The target is a bacterial phosphonate metabolism protein: MFERYAIFYTPTGPLADFGAHWLGWDSARGCAVAHPVIGGIDVAEITQTPRKYGLHGTLKAPFHLAEGGDLARLQDSATDFAASQAAFNIGALALRYDSGFVALRPNTQPAALLNCAAATVKAFDTFRAPLTDKDIARRRKASLTGRQEQQMLDWGYPFIFDDFHFHLTLSSPLAQDAALRLIEVLSPHLANIVPNPVVIDGITLMGQDAQGMFHHIHRYALTG

The starting design is a 63-residue, three-helix minibinder: MSKEFTEALYEFLSKADRLEDDDDFEEYLDEKYEELKSEFNDEEDLEELKKIYNAFQNAELLF

Modelled complex:
Amino acid sequence: MFERYAIFYTPTGPLADFGAHWLGWDSARGCAVAHPVIGGIDVAEITQTPRKYGLHGTLKAPFHLAEGGDLARLQDSATDFAASQAAFNIGALALRYDSGFVALRPNTQPAALLNCAAATVKAFDTFRAPLTDKDIARRRKASLTGRQEQQMLDWGYPFIFDDFHFHLTLSSPLAQDAALRLIEVLSPHLANIVPNPVVIDGITLMGQDAQGMFHHIHRYALTG
Amino acid sequence: MSKEFTEALYEFLSKADRLEDDDDFEEYLDEKYEELKSEFNDEEDLEELKKIYNAFQNAELLF
């Protein structure tokens, strides 16, 4: 039994391998793994915040199961949903410092990506427990727009639909000068690892354990 | 960024990353953010500080 569930894009191949070691957590195997040794960088220190997730792109943010929901029904829904969604191309990803952290981001967000993310939020909403009053109070500290606040209240997460920005987080919050140095150092390590284009051909149902670490439950191919 | 601000910012980042309890983390973030806001007055430095604070506050949402 997991504490929370999520629907993520999870990479495969060399990007998955790099991401697990870079962050220090292999969410597919459910174990810690050693960070790479990269000169001039304390990899463990600068990856602490995103580590628990593993390398991923969020399609539906972590949620507690609603009363009456169970994992078997969630898995059945994920099977049906993935069979209804076609795989799609999101082009090249680039390292960027944005909103205080370094992530891989697409140059543009094609309609297929926006539609899939929106459909994911909607398709799995019945499984989501309402946010607690404490959760809502915490999120309000982040100075959400009126639209983002309404999206949080309606859907449990503020950065959806028109506010959705797909990304694969690589760092904890960093000052700009540290982030720009990181991008300079890390770019050659990623040059032959990140596919171009990136194809999203699967979604992964994730579970968060009692220690807060995220695990793959099952990866569903997009076959629609 | 001035040298003094850079050192203060990196101390903030280092301690925030080490806090495991959610209530201690939130308290530290709020208290340190207000302390640094009152200590520094350069507009670009304060925008950097605000960006970092927001990234930590939104970590469960952005990461």

The site on the target combines an aromatic region (Tyr53, Phe101, Tyr157, Phe159), a basic patch (Arg138, Arg139, Lys141) and a nonpolar loop stretch from Pro173 to Ala175. The binder lays helices 1 and 3 against that loop, faces the basic patch with acidic residues on helix 2, and tucks its C-terminal Leu61, Leu62 and Phe63 among the aromatics.

All structures and binding changes here are computed by a model, not measured. Each trial mutates the working design, meaning the best one so far.

Trial 1 makes D23E/E26Q, which is predicted to be tolerated. The binder's Glu23 keeps the salt bridge to target Lys134. Its Gln26 still rests on target Arg138, but trades salt bridges with Arg138 and Lys141 for a hydrogen bond to Lys141. A tie leaves the working design as it is.

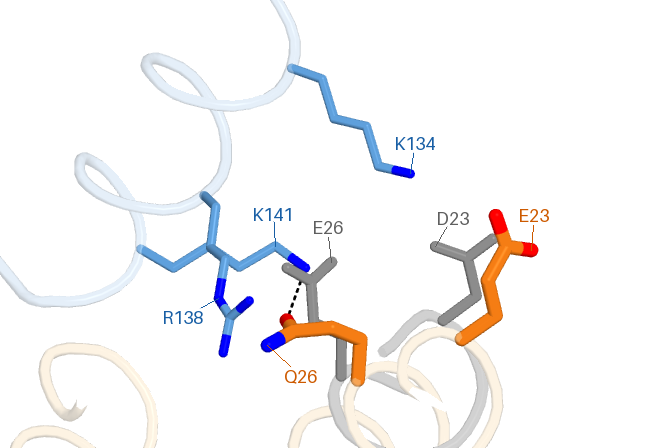
D23E/E26Q beside target Lys134, Arg138 and Lys141, with old side chains gray, new ones orange and target residues blue. Each close-up shows one of several predicted models, with close polar atoms joined by dashes; the text follows the consensus of the predictions, so the two can differ.

Trial 2 introduces E48M/A59K, and predicted affinity is lower. The binder's Glu48 hydrogen-bonds to the backbone of target Gln176, while its Ala59 grazes target Thr49 and Tyr53. The variant cannot be placed reliably, so the cause is uncertain, and the pair is dropped.

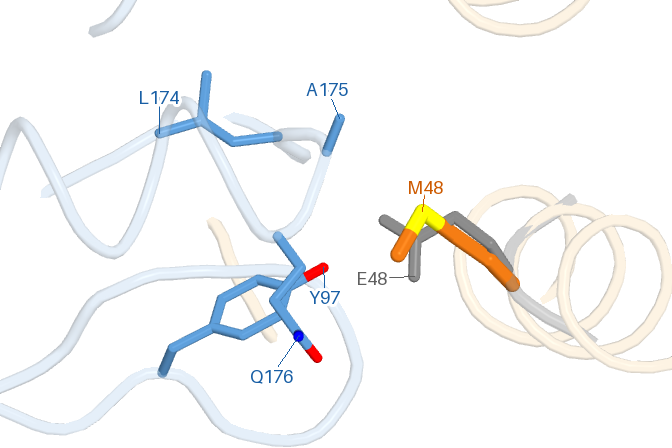
E48M overlaid on the earlier pose, near target Tyr97, Leu174, Ala175 and Gln176.

In trial 3, A59N/L61F is predicted to be severely damaging. The binder's Leu61 normally nestles against target Arg139, Tyr157, Pro158 and Phe159. Either larger side chain might crowd the interface, but without a trustworthy model of the complex, that remains a guess.

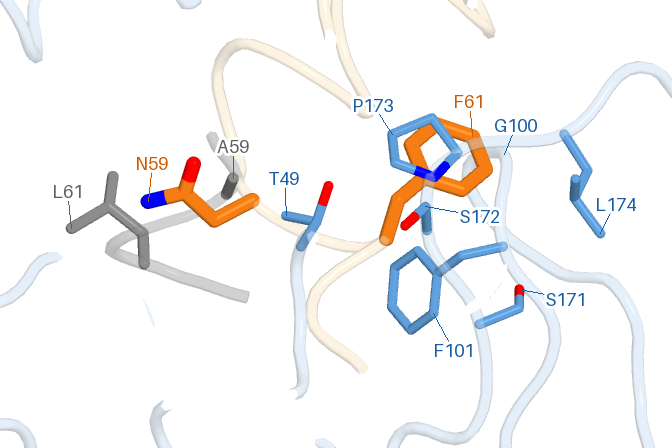
A59N/L61F overlaid on the earlier pose, with target Thr49, Phe101 and Pro173.

With Q57L/N58L in trial 4, predicted affinity is higher. Where the binder's Gln57 leans only on target Lys141, Leu57 also reaches Arg138 and Ala142 and makes a backbone hydrogen bond to Arg138. Binder position 58, hardly engaged as asparagine, now lies against target Arg139, Ala142 and Phe159. Leucine plausibly suits this basic patch because arginine and lysine have long nonpolar stems. Both mutations enter the working design.

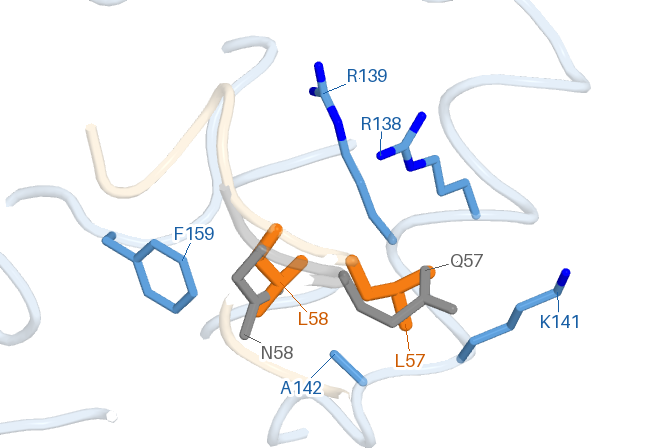
Q57L/N58L with target Arg138, Arg139, Lys141, Ala142 and Phe159.

Trial 5, L61I/L62M, leaves predicted affinity about level. The binder's Ile61 keeps the leucine's partners, and its Met62 still meets target Phe101 and Phe159. These spots seem to accept similar nonpolar side chains, though neither mutation is kept.

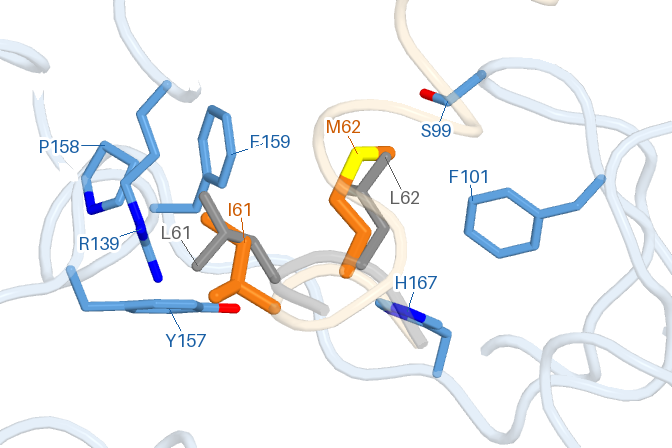
L61I/L62M among target Phe101, Tyr157, Pro158 and Phe159.

Trial 6 brings A55N/L57W, and predicted affinity is much lower. At binder position 55, asparagine gives up alanine's contact with target Pro173 and hydrogen-bonds to the Ser99 backbone. The binder's Trp57 stays on target Arg138 and Lys141 but loses Ala142 and the backbone bond to Arg138. Extra bulk at either position could be responsible.

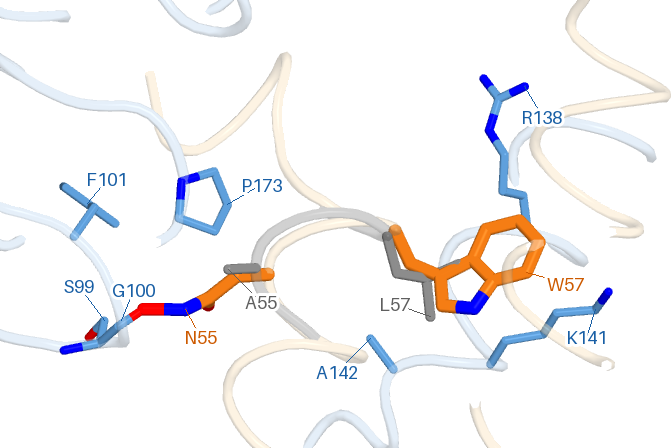
A55N/L57W near target Ser99, Arg138, Lys141, Ala142 and Pro173.

R18K/E26Q, in trial 7, is predicted to be tolerated. Binder residue 18 only skims target Gln48 in either form. The binder's Gln26 loses the salt bridge to target Lys141 while staying against Arg138, again suggesting that this charge is dispensable. The working design stands.

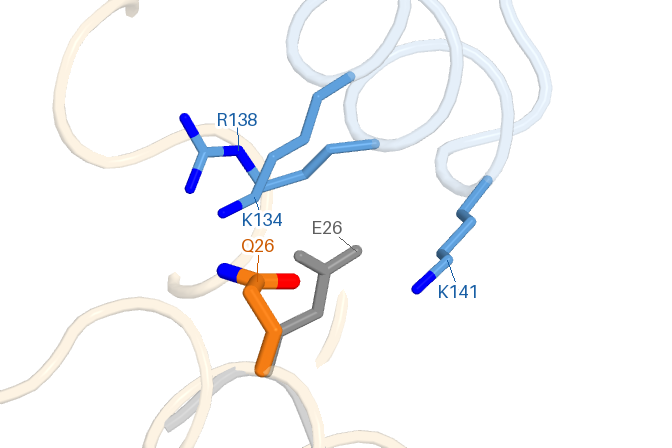
E26Q with target Lys134, Arg138 and Lys141.

Trial 8 makes T6N/L13I, which is predicted to be strongly advantageous. The binder's Thr6 has no lasting partner, whereas Asn6 hydrogen-bonds to target Asp177. Its Ile13 sits on target Leu174 and Ala175 instead of leucine's Pro173, and its Tyr10 gains a hydrogen bond to target Arg181. Helix 1 appears better seated, although the two contributions cannot be separated. Both are carried forward.

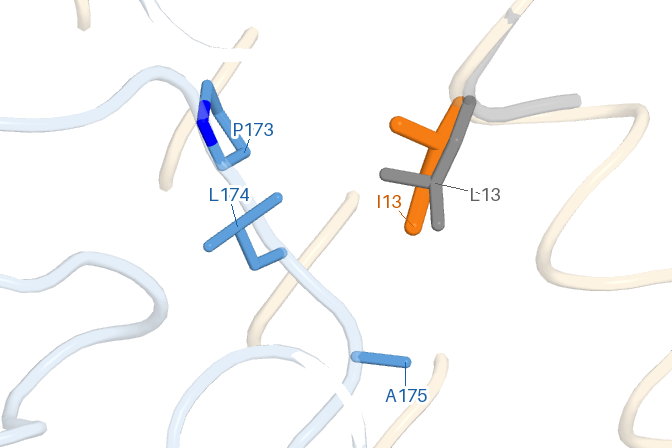
L13I beside target Pro173, Leu174 and Ala175.

After E20Q/E26W in trial 9, predicted affinity hardly moves. The binder's Gln20 preserves glutamate's hydrogen bond to target Thr49, as an amide can. Its Trp26 lies on target Arg138 without the salt bridge to Lys141. Neither is adopted.

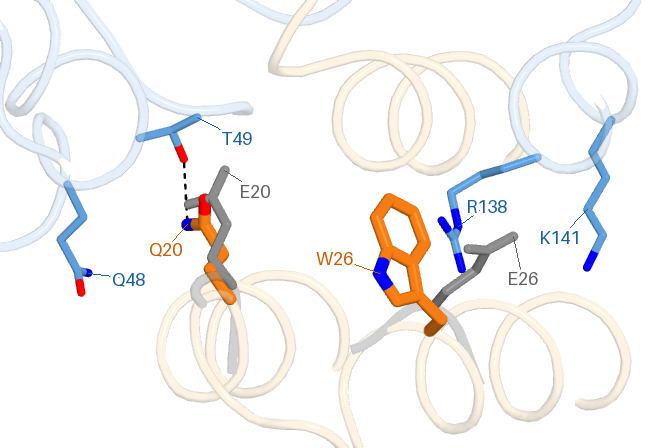
E20Q/E26W with target Gln48, Thr49, Arg138 and Lys141.

Trial 10 tests S14K/R18G, a pair predicted to be neutral. Neither original binder residue holds a stable contact. Afterward, Lys14 just brushes target Glu45 and Gly18 stays unengaged, which probably explains the tie.

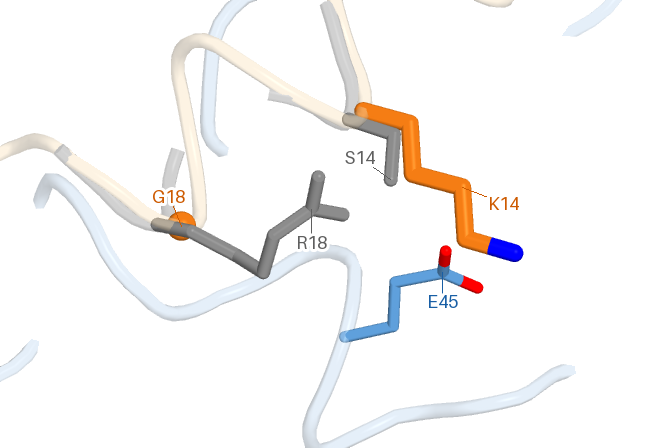
S14K/R18G and target Glu45.

In trial 11, F25W/A55S is predicted to be tolerated. The binder's Ser55 hydrogen-bonds to the backbone of target Ser99, as asparagine does, but this smaller side chain also keeps Pro173. Binder residue 25 remains at the fringe of target Arg138. The working design is unchanged.

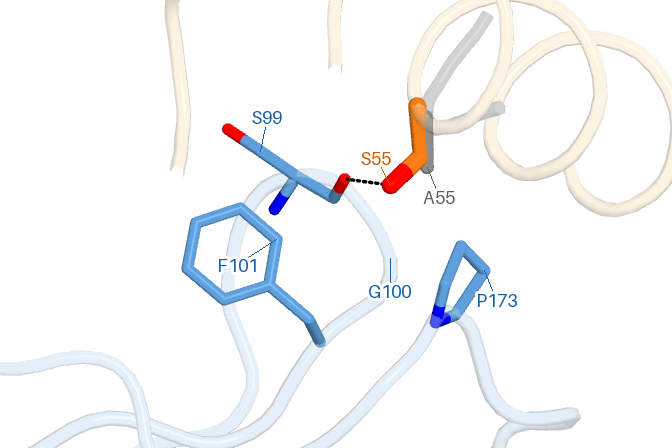
A55S among target Ser99, Gly100, Phe101 and Pro173.

Trial 12 combines E48M/A55M, and predicted affinity is far lower. The binder's Met48 swaps the hydrogen bond to target Gln176 for contact with Tyr97, and its Met55 spreads across target Gly100, Phe101 and Pro173. Meanwhile, binder Tyr10 loses target Ala175, Asp177 and Arg181. A long residue at 55 may lever helix 1 out of place, but E48M, now in two damaging pairs, is also suspect.

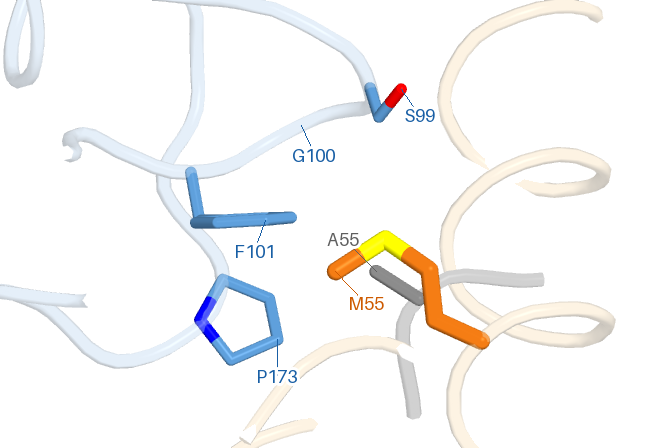
A55M with target Ser99, Gly100, Phe101 and Pro173.

D21Q/L57I, trial 13, gives about the same predicted affinity. The binder's Gln21 loses the salt bridge to target Lys52, which binder Glu60 picks up, perhaps compensating. Its Ile57 holds target Arg138 and Lys141 but not Ala142. The pair is set aside.

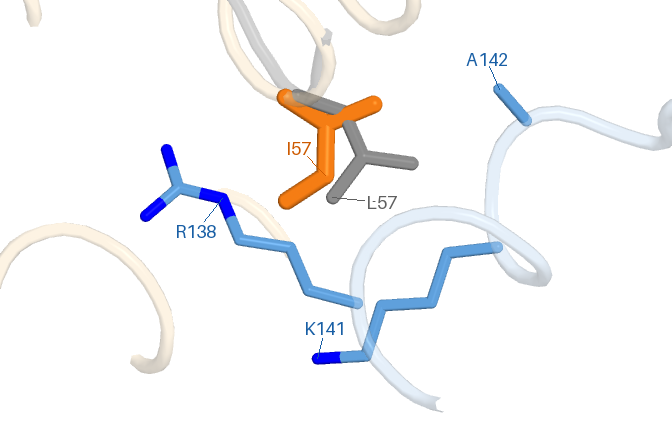
L57I beside target Arg138, Lys141 and Ala142.

Trial 14 makes Y10D/I13V, which is predicted to be damaging. Replacing the binder's Tyr10 removes its packing against target Ala175 and Asp177 and its hydrogen bonds to Asp177 and Arg181. The binder's shorter Val13 lets go of target Leu174 and Ala175. Both side chains seem too short for this surface, and aspartate may also repel target Asp177.

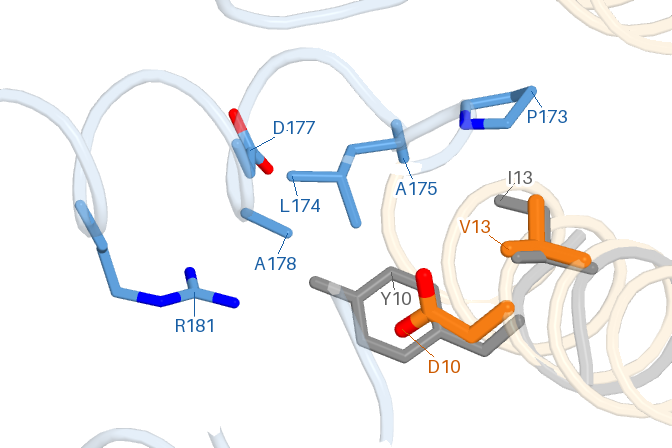
Y10D/I13V with target Pro173 to Ala175, Asp177 and Arg181.

In trial 15, D17L/K51M is predicted to be advantageous. The binder's Asp17 is only loosely engaged, while Leu17 makes a backbone hydrogen bond to target Gln48, which binder Glu20 now bonds as well. Its Met51 keeps target Ser99 and Gly100 and adds Tyr97. Methionine's fit against an aromatic ring may help, as may removing an acid near target Glu45. The working design takes both.

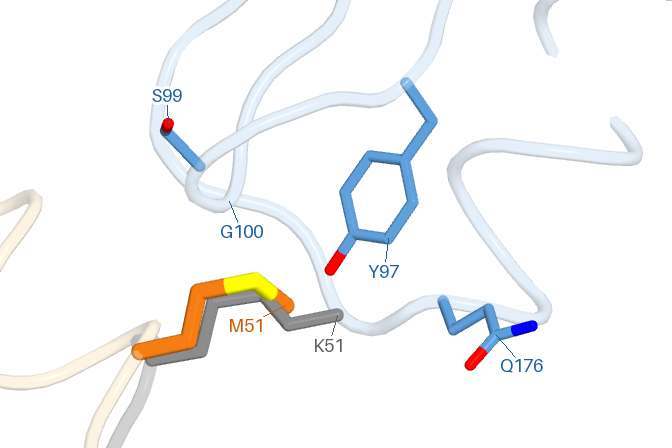
K51M near target Tyr97, Ser99, Gly100 and Gln176.

With L9I/L61I in trial 16, predicted affinity is essentially unchanged. The binder's Ile9 makes lighter contact with target Ala175 than leucine does, and its Ile61 again reproduces leucine's contacts. Neither is retained.

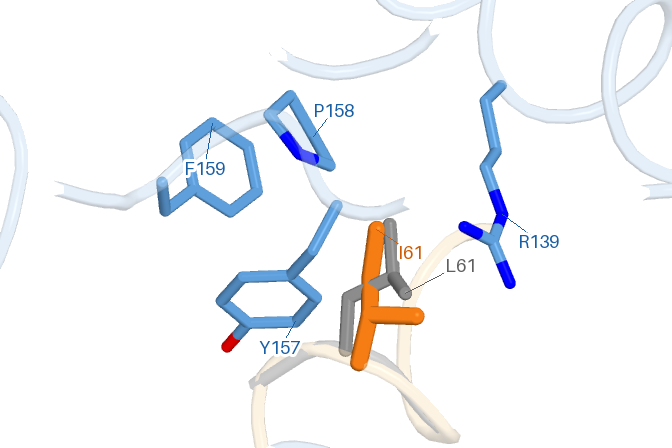
L61I among target Arg139, Tyr157, Pro158 and Phe159.

Trial 17 introduces A55Y/L62K, which is predicted to be highly damaging. The binder's Tyr55 extends beyond target Pro173 to Thr49 and Phe101. Its Lys62 abandons target Phe101, Phe159 and the backbone hydrogen bond to His167. A charge probably fits poorly among those rings, and tyrosine may compete for the same space.

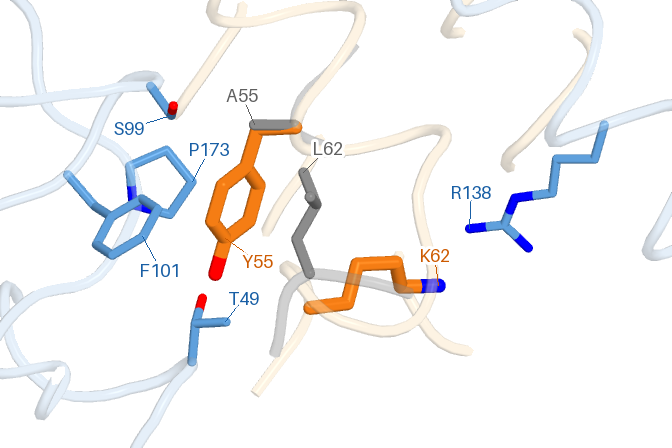
A55Y/L62K, with the old binder overlaid on the new pose, near target Thr49, Phe101, Arg138 and Pro173.

The best design overall carries T6N/L13I/D17L/K51M/Q57L/N58L, with a confidently modelled interface and much higher predicted affinity than the start: MSKEFNEALYEFISKALRLEDDDDFEEYLDEKYEELKSEFNDEEDLEELKMIYNAFLLAELLF

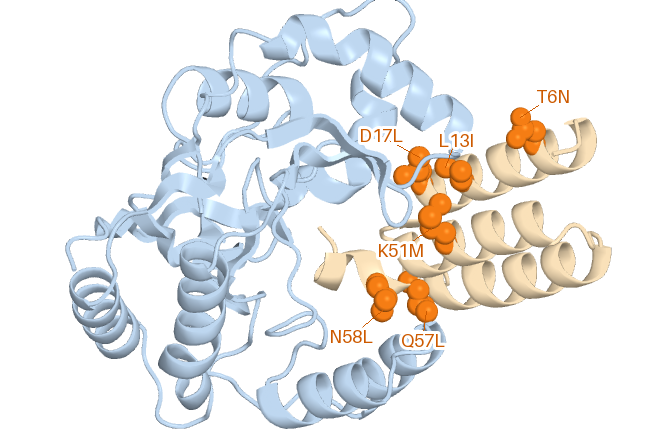
The final complex, with the target pale blue, the binder pale orange and side chains that differ from the start as orange spheres.

Against this target, the predictions favor a binder with a nonpolar C-terminus, where Leu61, Leu62 and Phe63 fill the aromatic region. Isoleucine at 61 and methionine at 62 are tolerated, while Phe63 is never varied, so its role rests on contacts alone. Leucines at binder positions 57 and 58, favored as a pair, cover the target's basic patch.

Along the target's stretch from Leu174 to Arg181, the predictions favor binder Asn6 and Tyr10 for hydrogen bonds and Ile13 for packing. The binder's Met51, against target Tyr97, is favored together with its Leu17. Binder positions 14, 18, 20, 21, 23, 25 and 26 accept the substitutions tried, with little predicted gain or cost.

Binder position 55, facing target Pro173, appears to need a small side chain, alanine or serine. Every trial with something larger there has far lower predicted affinity, although each includes a second mutation. With the same caveat, the predictions argue against lysine at 62, shorter residues at 10 and 13, methionine at 48, larger residues at 59, and aromatic rings at 57 or 61.